Mutations in a minibinder against an actinomycete acyl dehydratase

A loop tryptophan, next to a proline, is the most distinctive residue of this site on an acyl dehydratase from Actinomycetes. The same surface carries a leucine and a pair of arginines, and a 91-residue minibinder meets it with its second and fourth helices.

Target sequence: MEALQGVDALRAKVGRQLGTSSWHDVTQERIQAFADATEDWERIHLDPARAAQTPWGVTIVHGLYTLSLGPKFLYEIFSMSGHRLALNYGFDKVRFLSPVLVGSRIRMAAHLTGEERIRGGSKFRITQTFEIQDAGRPACVAESVVAYFD

Starting binder: SNMEKEIKELQKTLNKTLEELKEFVETGGHRNKEAEMKIAKKGIELIQDIMWAMIRAVDKDDKKELEKLLEKIMDKMEEVGLMELYNKFFQ

Predicted starting complex, target first:
Amino acid sequence: MEALQGVDALRAKVGRQLGTSSWHDVTQERIQAFADATEDWERIHLDPARAAQTPWGVTIVHGLYTLSLGPKFLYEIFSMSGHRLALNYGFDKVRFLSPVLVGSRIRMAAHLTGEERIRGGSKFRITQTFEIQDAGRPACVAESVVAYFD
Amino acid sequence: SNMEKEIKELQKTLNKTLEELKEFVETGGHRNKEAEMKIAKKGIELIQDIMWAMIRAVDKDDKKELEKLLEKIMDKMEEVGLMELYNKFFQ
Repeated sequence: MEALQGVDALRAKVGRQLGTSSWHDVTQERIQAFADATEDWERIHLDPARAAQTPWGVTIVHGLYTLSLGPKFLYEIFSMSGHRLALNYGFDKVRFLSPVLVGSRIRMAAHLTGEERIRGGSKFRITQTFEIQDAGRPACVAESVVAYFD
Repeated sequence: SNMEKEIKELQKTLNKTLEELKEFVETGGHRNKEAEMKIAKKGIELIQDIMWAMIRAVDKDDKKELEKLLEKIMDKMEEVGLMELYNKFFQ
């Protein structure tokens, strides 16, 4: 984790890789918890017998489970201070590319691709690449936008 | 360029996969669940590889070429009744 003092410190990193998070273990218990929290109980995530009838043979996590780890992974990469407010402004794009099988490990790489001045602050564009351990294709790529107000 | 080489390899894989999908239909189609899952996996993985290349492509012509490859495999997978398996795995 890198501690950044103020918007100017983050601005100085525009164009650069911010870093990579630790690995997160995808367990069936976590998949069940996400399903319960979101009321998305599709059997391909929860039922081994149904999953055995799929090309991957085991349960897979919800695509949105992976995306939802973004804030936690980002806090592992850097922290900000010296601003009044930070807002998760949203995403310009999200693409789900690969299923994440139960028992997999995922992490996130963050690339600070740009900045746009707004009323009272700046928006920063961060490409979040959610990597699967030992895979060449990521689980998900998200173009996130975080606003900092001063 | 590396992207141009990747597109050529994806085109080769597409041509082979389209031929295997045709053969899948001609040799019994959905009666053989093992064969169905095997070819569905190949088609799905090709779709995923093309989409990953599309994310990395910078050149507008490369993007258009990749879109054409994607359309071809998706149309064929739908034609043979395997697109539903793809949709369910990314829900």

All structures and effects here come from comparing computed predictions, and none is measured. Each round makes one mutation in the baseline, the best binder so far.

Round 1 is p.Lys41Leu, on the binder's second helix, where the lysine rests against target Pro55. The variant is predicted to bind worse, and the starting design remains the baseline. The complex cannot be placed with confidence, so there are no new contacts to read. Possibly a shorter, branched side chain lies less comfortably along the proline ring.

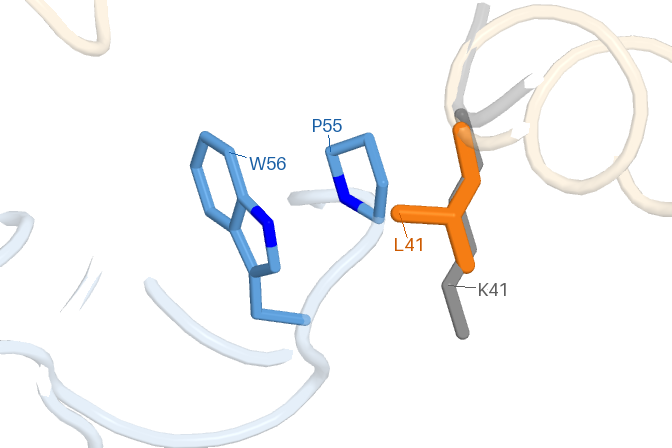
The p.Lys41Leu mutation beside target Pro55 and Trp56, with the old side chain in gray, the new one in orange and target residues in blue. Only one of the repeated predictions is pictured each time, with dashes for its possible hydrogen bonds; only those that persist from model to model count as bonds in the text.

Round 2, p.Trp52Leu, lies further along that helix, where the tryptophan covers target Leu97, Arg137, Pro138 and Val141. The predicted effect is strongly negative, and the tryptophan stays. Again no reliable binding geometry emerges. Leucine is hydrophobic too, so the likely loss is the broad aromatic face, which can lie against a proline and an arginine at once.

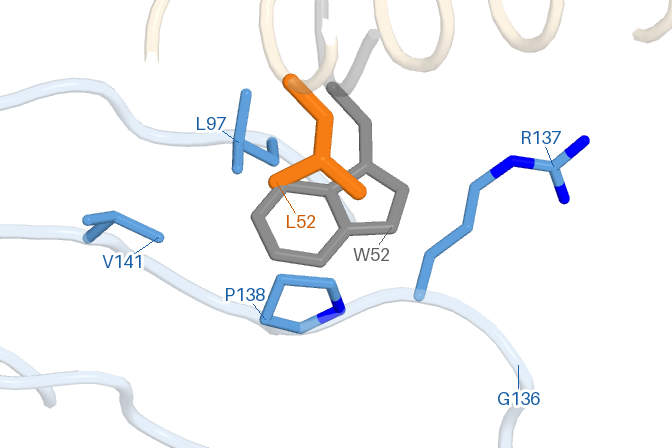
The p.Trp52Leu mutation with target Leu97, Arg137, Pro138 and Val141.

Round 3 returns to the binder lysine on target Pro55 and reverses its charge with p.Lys41Glu. This comes out behind in the prediction and is dropped. Its placement is too uncertain to interpret, though a carboxylate on a shorter stem would plausibly be a poor partner for a nonpolar ring.

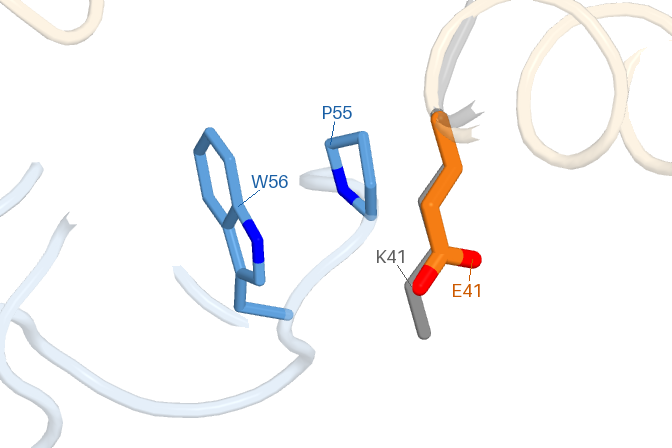
The p.Lys41Glu mutation beside target Pro55 and Trp56.

Round 4 moves to the fourth helix with p.Phe90Ile, replacing a ring that lies against target Leu97, Ser98 and Pro99. Predicted binding is about the same, so the baseline stands. The isoleucine finds no lasting contact, and binder Met37 loses touch with target Pro55. That this costs so little suggests the phenylalanine contributes less than its contacts imply.

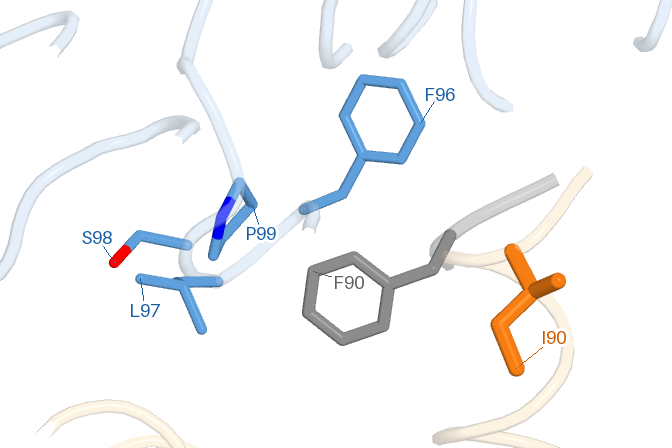
The p.Phe90Ile mutation with target Phe96, Leu97, Ser98 and Pro99.

In round 5, p.Lys41Met replaces the lysine on target Pro55 with an uncharged chain of similar shape. The predicted effect is neutral, and the lysine is retained. Methionine reaches target Trp56 as well as Pro55, but binder Ile44 loses Trp56, and binder Met37 loses target Gln53 and Thr54. Taken with leucine and glutamate, this suggests that the position suits a long, unbranched side chain and can do without the positive charge.

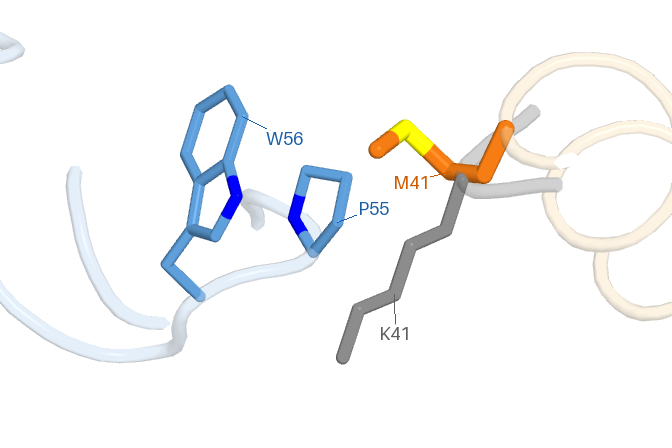
The p.Lys41Met mutation beside target Pro55 and Trp56.

Round 6 is p.Gln48Leu, in the second helix. The glutamine sits against target Leu97 and Arg137, hydrogen bonding to the arginine and to the leucine's backbone. The mutant is predicted to bind better and becomes the baseline. Binder Leu48 keeps the packing without the hydrogen bonds, and binder Glu45 gains a salt bridge to Arg137. Meanwhile binder Ile55 slips off target Val141, and binder Phe89 off target Ile60. An interface hydrogen bond often only repays the cost of shedding water, so the gain may come from a better nonpolar match, from the new salt bridge, or from both.

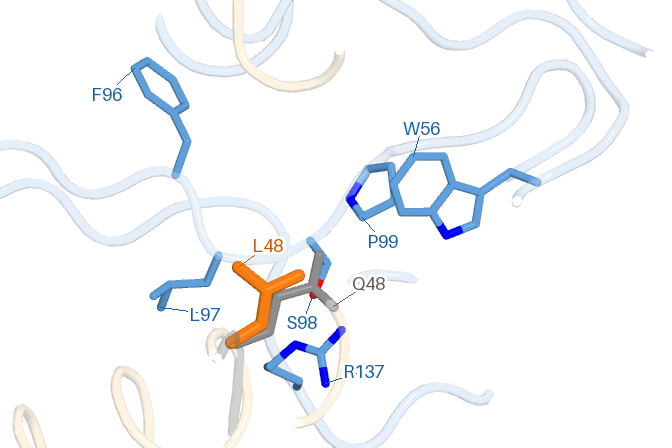
The p.Gln48Leu mutation with target Trp56, Leu97, Pro99 and Arg137.

Round 7, p.Asp49Gly, changes the next residue along, an aspartate that forms a salt bridge with target Arg137. The predicted effect is negative, so the aspartate stays. Glycine only grazes the arginine. The missing charge pair is the likeliest cause, and glycine's flexibility may also loosen the helix.

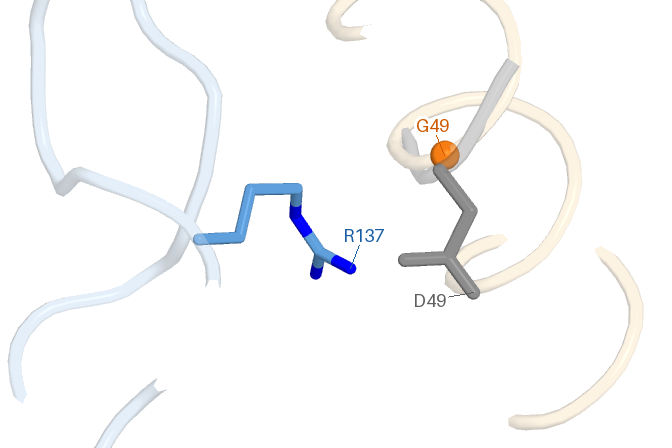
The p.Asp49Gly mutation beside target Arg137.

Round 8 makes p.Ala40Gln, at a second-helix alanine that has no consistent contact with the target. It comes out ahead in the prediction and is carried forward with p.Gln48Leu. The glutamine itself just brushes target Pro55, but binder Leu85, on the fourth helix, now lies against target Thr54, Pro55 and Trp56. The benefit may therefore be indirect, through a small change in how the binder sits on this loop.

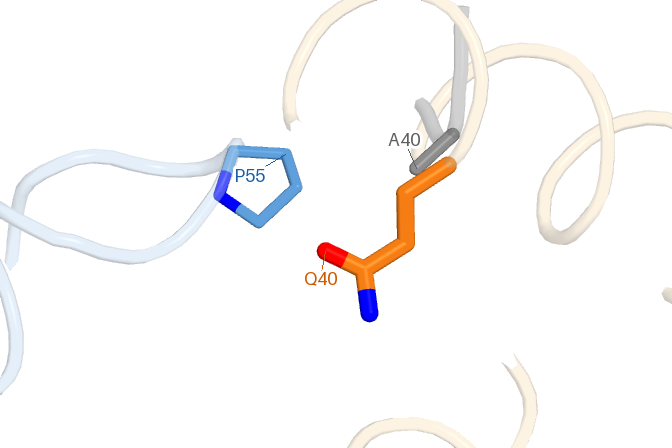
The p.Ala40Gln mutation beside target Pro55.

Round 9 is p.Phe90Met. In the current baseline, this fourth-helix ring touches target Phe96, Leu97 and Ser98. The two designs come out level in the prediction, and the phenylalanine is kept. Methionine makes only glancing contact with Phe96, while binder Phe89 picks up that residue and loses target Ile60. As with isoleucine, the interface seems to manage without a ring here.

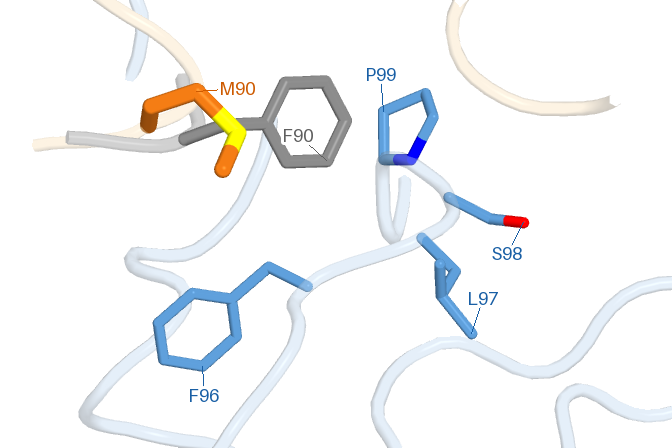
The p.Phe90Met mutation with target Phe96, Leu97, Ser98 and Pro99.

Round 10, p.Ile55Met, alters a residue late in the second helix that leans on target Arg95 and Leu97. It is predicted to bind about as well as the baseline and is not adopted. Methionine keeps those neighbours and extends to target Lys93 and Val141. The wider reach may be offset by the cost of ordering a more flexible side chain.

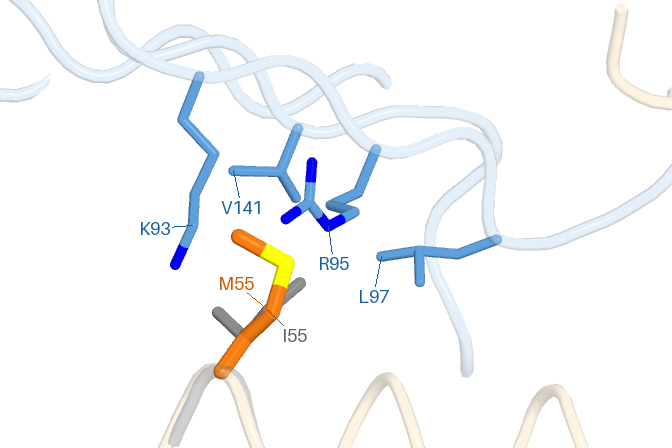
The p.Ile55Met mutation with target Lys93, Arg95, Leu97 and Val141.

Round 11 brings p.Trp52Tyr, at the tryptophan that now lies over target Leu97, Arg137 and Pro138. The prediction shows no real change, so the baseline holds. Tyrosine touches the same residues, and binder Glu45 gains a hydrogen bond to target Trp56, while binder Ile55 and Phe89 lose target Leu97 and Ser98, respectively. Set beside the leucine variant, this points to a flat aromatic ring as the feature that matters.

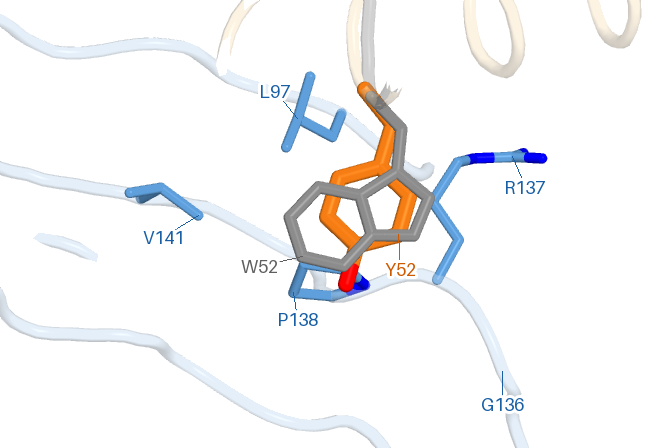
The p.Trp52Tyr mutation with target Leu97, Arg137, Pro138 and Val141.

In round 12, p.Leu48Trp puts a much larger side chain where the binder's leucine meets target Leu97 and Arg137. The predicted effect is neutral, and leucine stays. The tryptophan keeps those contacts and spreads onto target Trp56, Ser98 and Pro99, while binder Phe90 loses Ser98. There is apparently room for bulk, but leucine may already supply the useful hydrophobic contact.

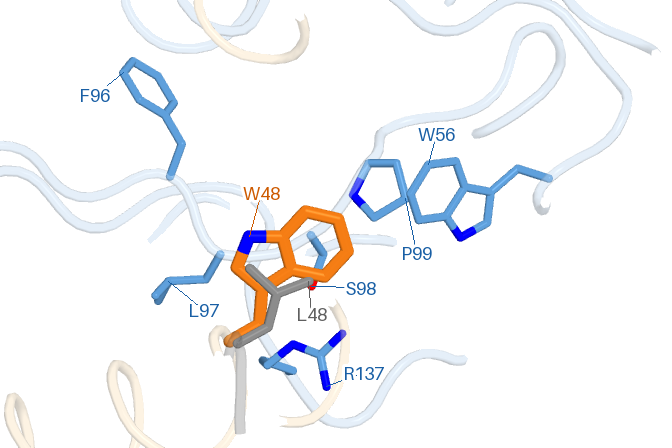
The p.Leu48Trp mutation with target Trp56, Leu97, Ser98, Pro99 and Arg137.

Round 13 is p.Ile55Glu, placing an acid where the isoleucine rests on target Arg95 and Leu97. It draws level with the baseline in the prediction and is set aside. The glutamate forms salt bridges with target Lys93 and Arg95 but gives up Leu97. The charge pairs may just balance the lost packing and the cost of taking water off the carboxylate.

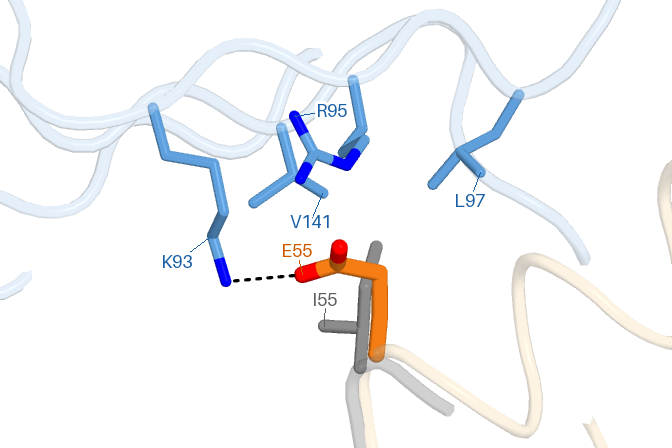
The p.Ile55Glu mutation with target Lys93, Arg95, Leu97 and Val141.

Round 14, p.Met51Glu, puts an acid one helical turn earlier, in place of a methionine that touches target Leu97. This variant is predicted to bind far better and becomes the baseline. Binder Glu51 trades that contact for a salt bridge with target Arg95, and the packing shifts elsewhere. Binder Phe89 gains target Ile44 and His45 while leaving Ser98, and binder Phe90 gains target Trp56. The binder's own Ile44 loses Trp56, and its Leu85 loses target Thr54. Since a bridge to Arg95 from binder position 55 brings no net gain, the advantage probably lies in the geometry of this pair, the accompanying shift of the fourth helix, or both.

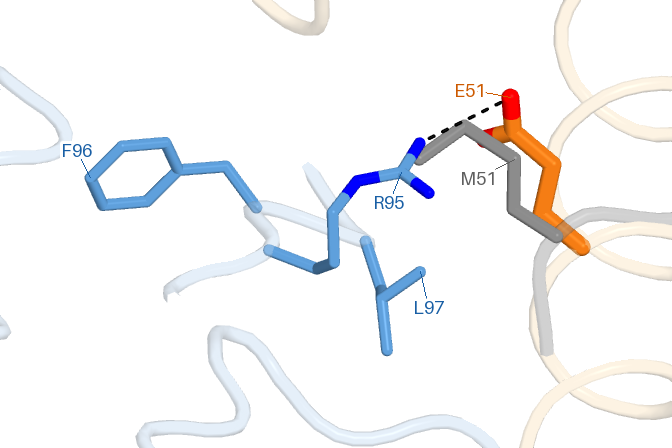
The p.Met51Glu mutation with target Arg95, Phe96 and Leu97.

Round 15 makes p.Asp49Ala, at the second-helix aspartate still paired with target Arg137. It comes out behind in the prediction, and the baseline is unchanged. Alanine scarcely reaches the arginine, and binder Phe89 loses target Trp56. Alanine suits a helix well yet falls behind as glycine does, so the lost salt bridge is the more likely explanation for both.

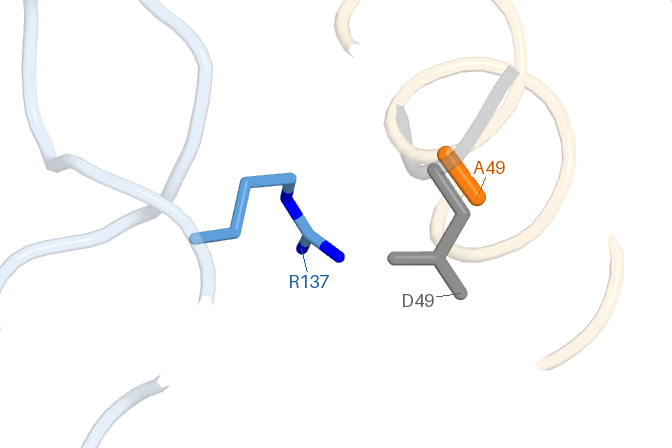
The p.Asp49Ala mutation beside target Arg137.

The best design overall is the one from round 14, carrying p.Ala40Gln, p.Gln48Leu and p.Met51Glu. It is predicted to bind far better than the start, and its interface is modelled with confidence.

Final binder: SNMEKEIKELQKTLNKTLEELKEFVETGGHRNKEAEMKIQKKGIELILDIEWAMIRAVDKDDKKELEKLLEKIMDKMEEVGLMELYNKFFQ

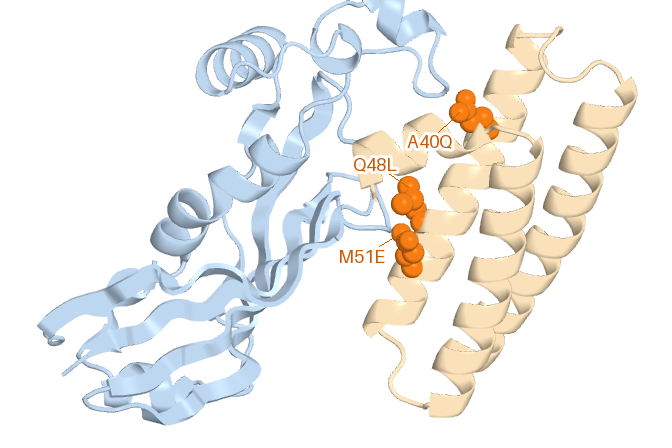
The whole final complex, with the target in pale blue, the binder in pale orange and the side chains from p.Ala40Gln, p.Gln48Leu and p.Met51Glu as orange spheres.

Against this target, the predictions favor a hydrophobic centre over its Leu97, flanked by acids that meet its arginines. The centre calls for an aromatic ring at binder position 52, either tryptophan or tyrosine, and a nonpolar residue at 48, where leucine is enough. On one side, binder Glu51 pairs with target Arg95. On the other, binder Asp49 pairs with target Arg137, joined by binder Glu45, whose own contribution is untested.

Around target Pro55 and Trp56, the predictions favor glutamine over alanine at binder position 40, and a long, unbranched lysine or methionine at 41. Binder Met37, Leu85 and Phe89 also pack in this region, and binder Lys88 pairs with target Glu42 in the final model, though no mutation probes these. Binder positions 55 and 90 accept the replacements tried, and the extra contacts from tryptophan at 48 or methionine at 55 bring no predicted gain. The changes to avoid in the binder are leucine or glutamate at 41, removal of the acid at 49 and, above all, exchange of the aromatic ring at 52 for a smaller aliphatic side chain such as leucine.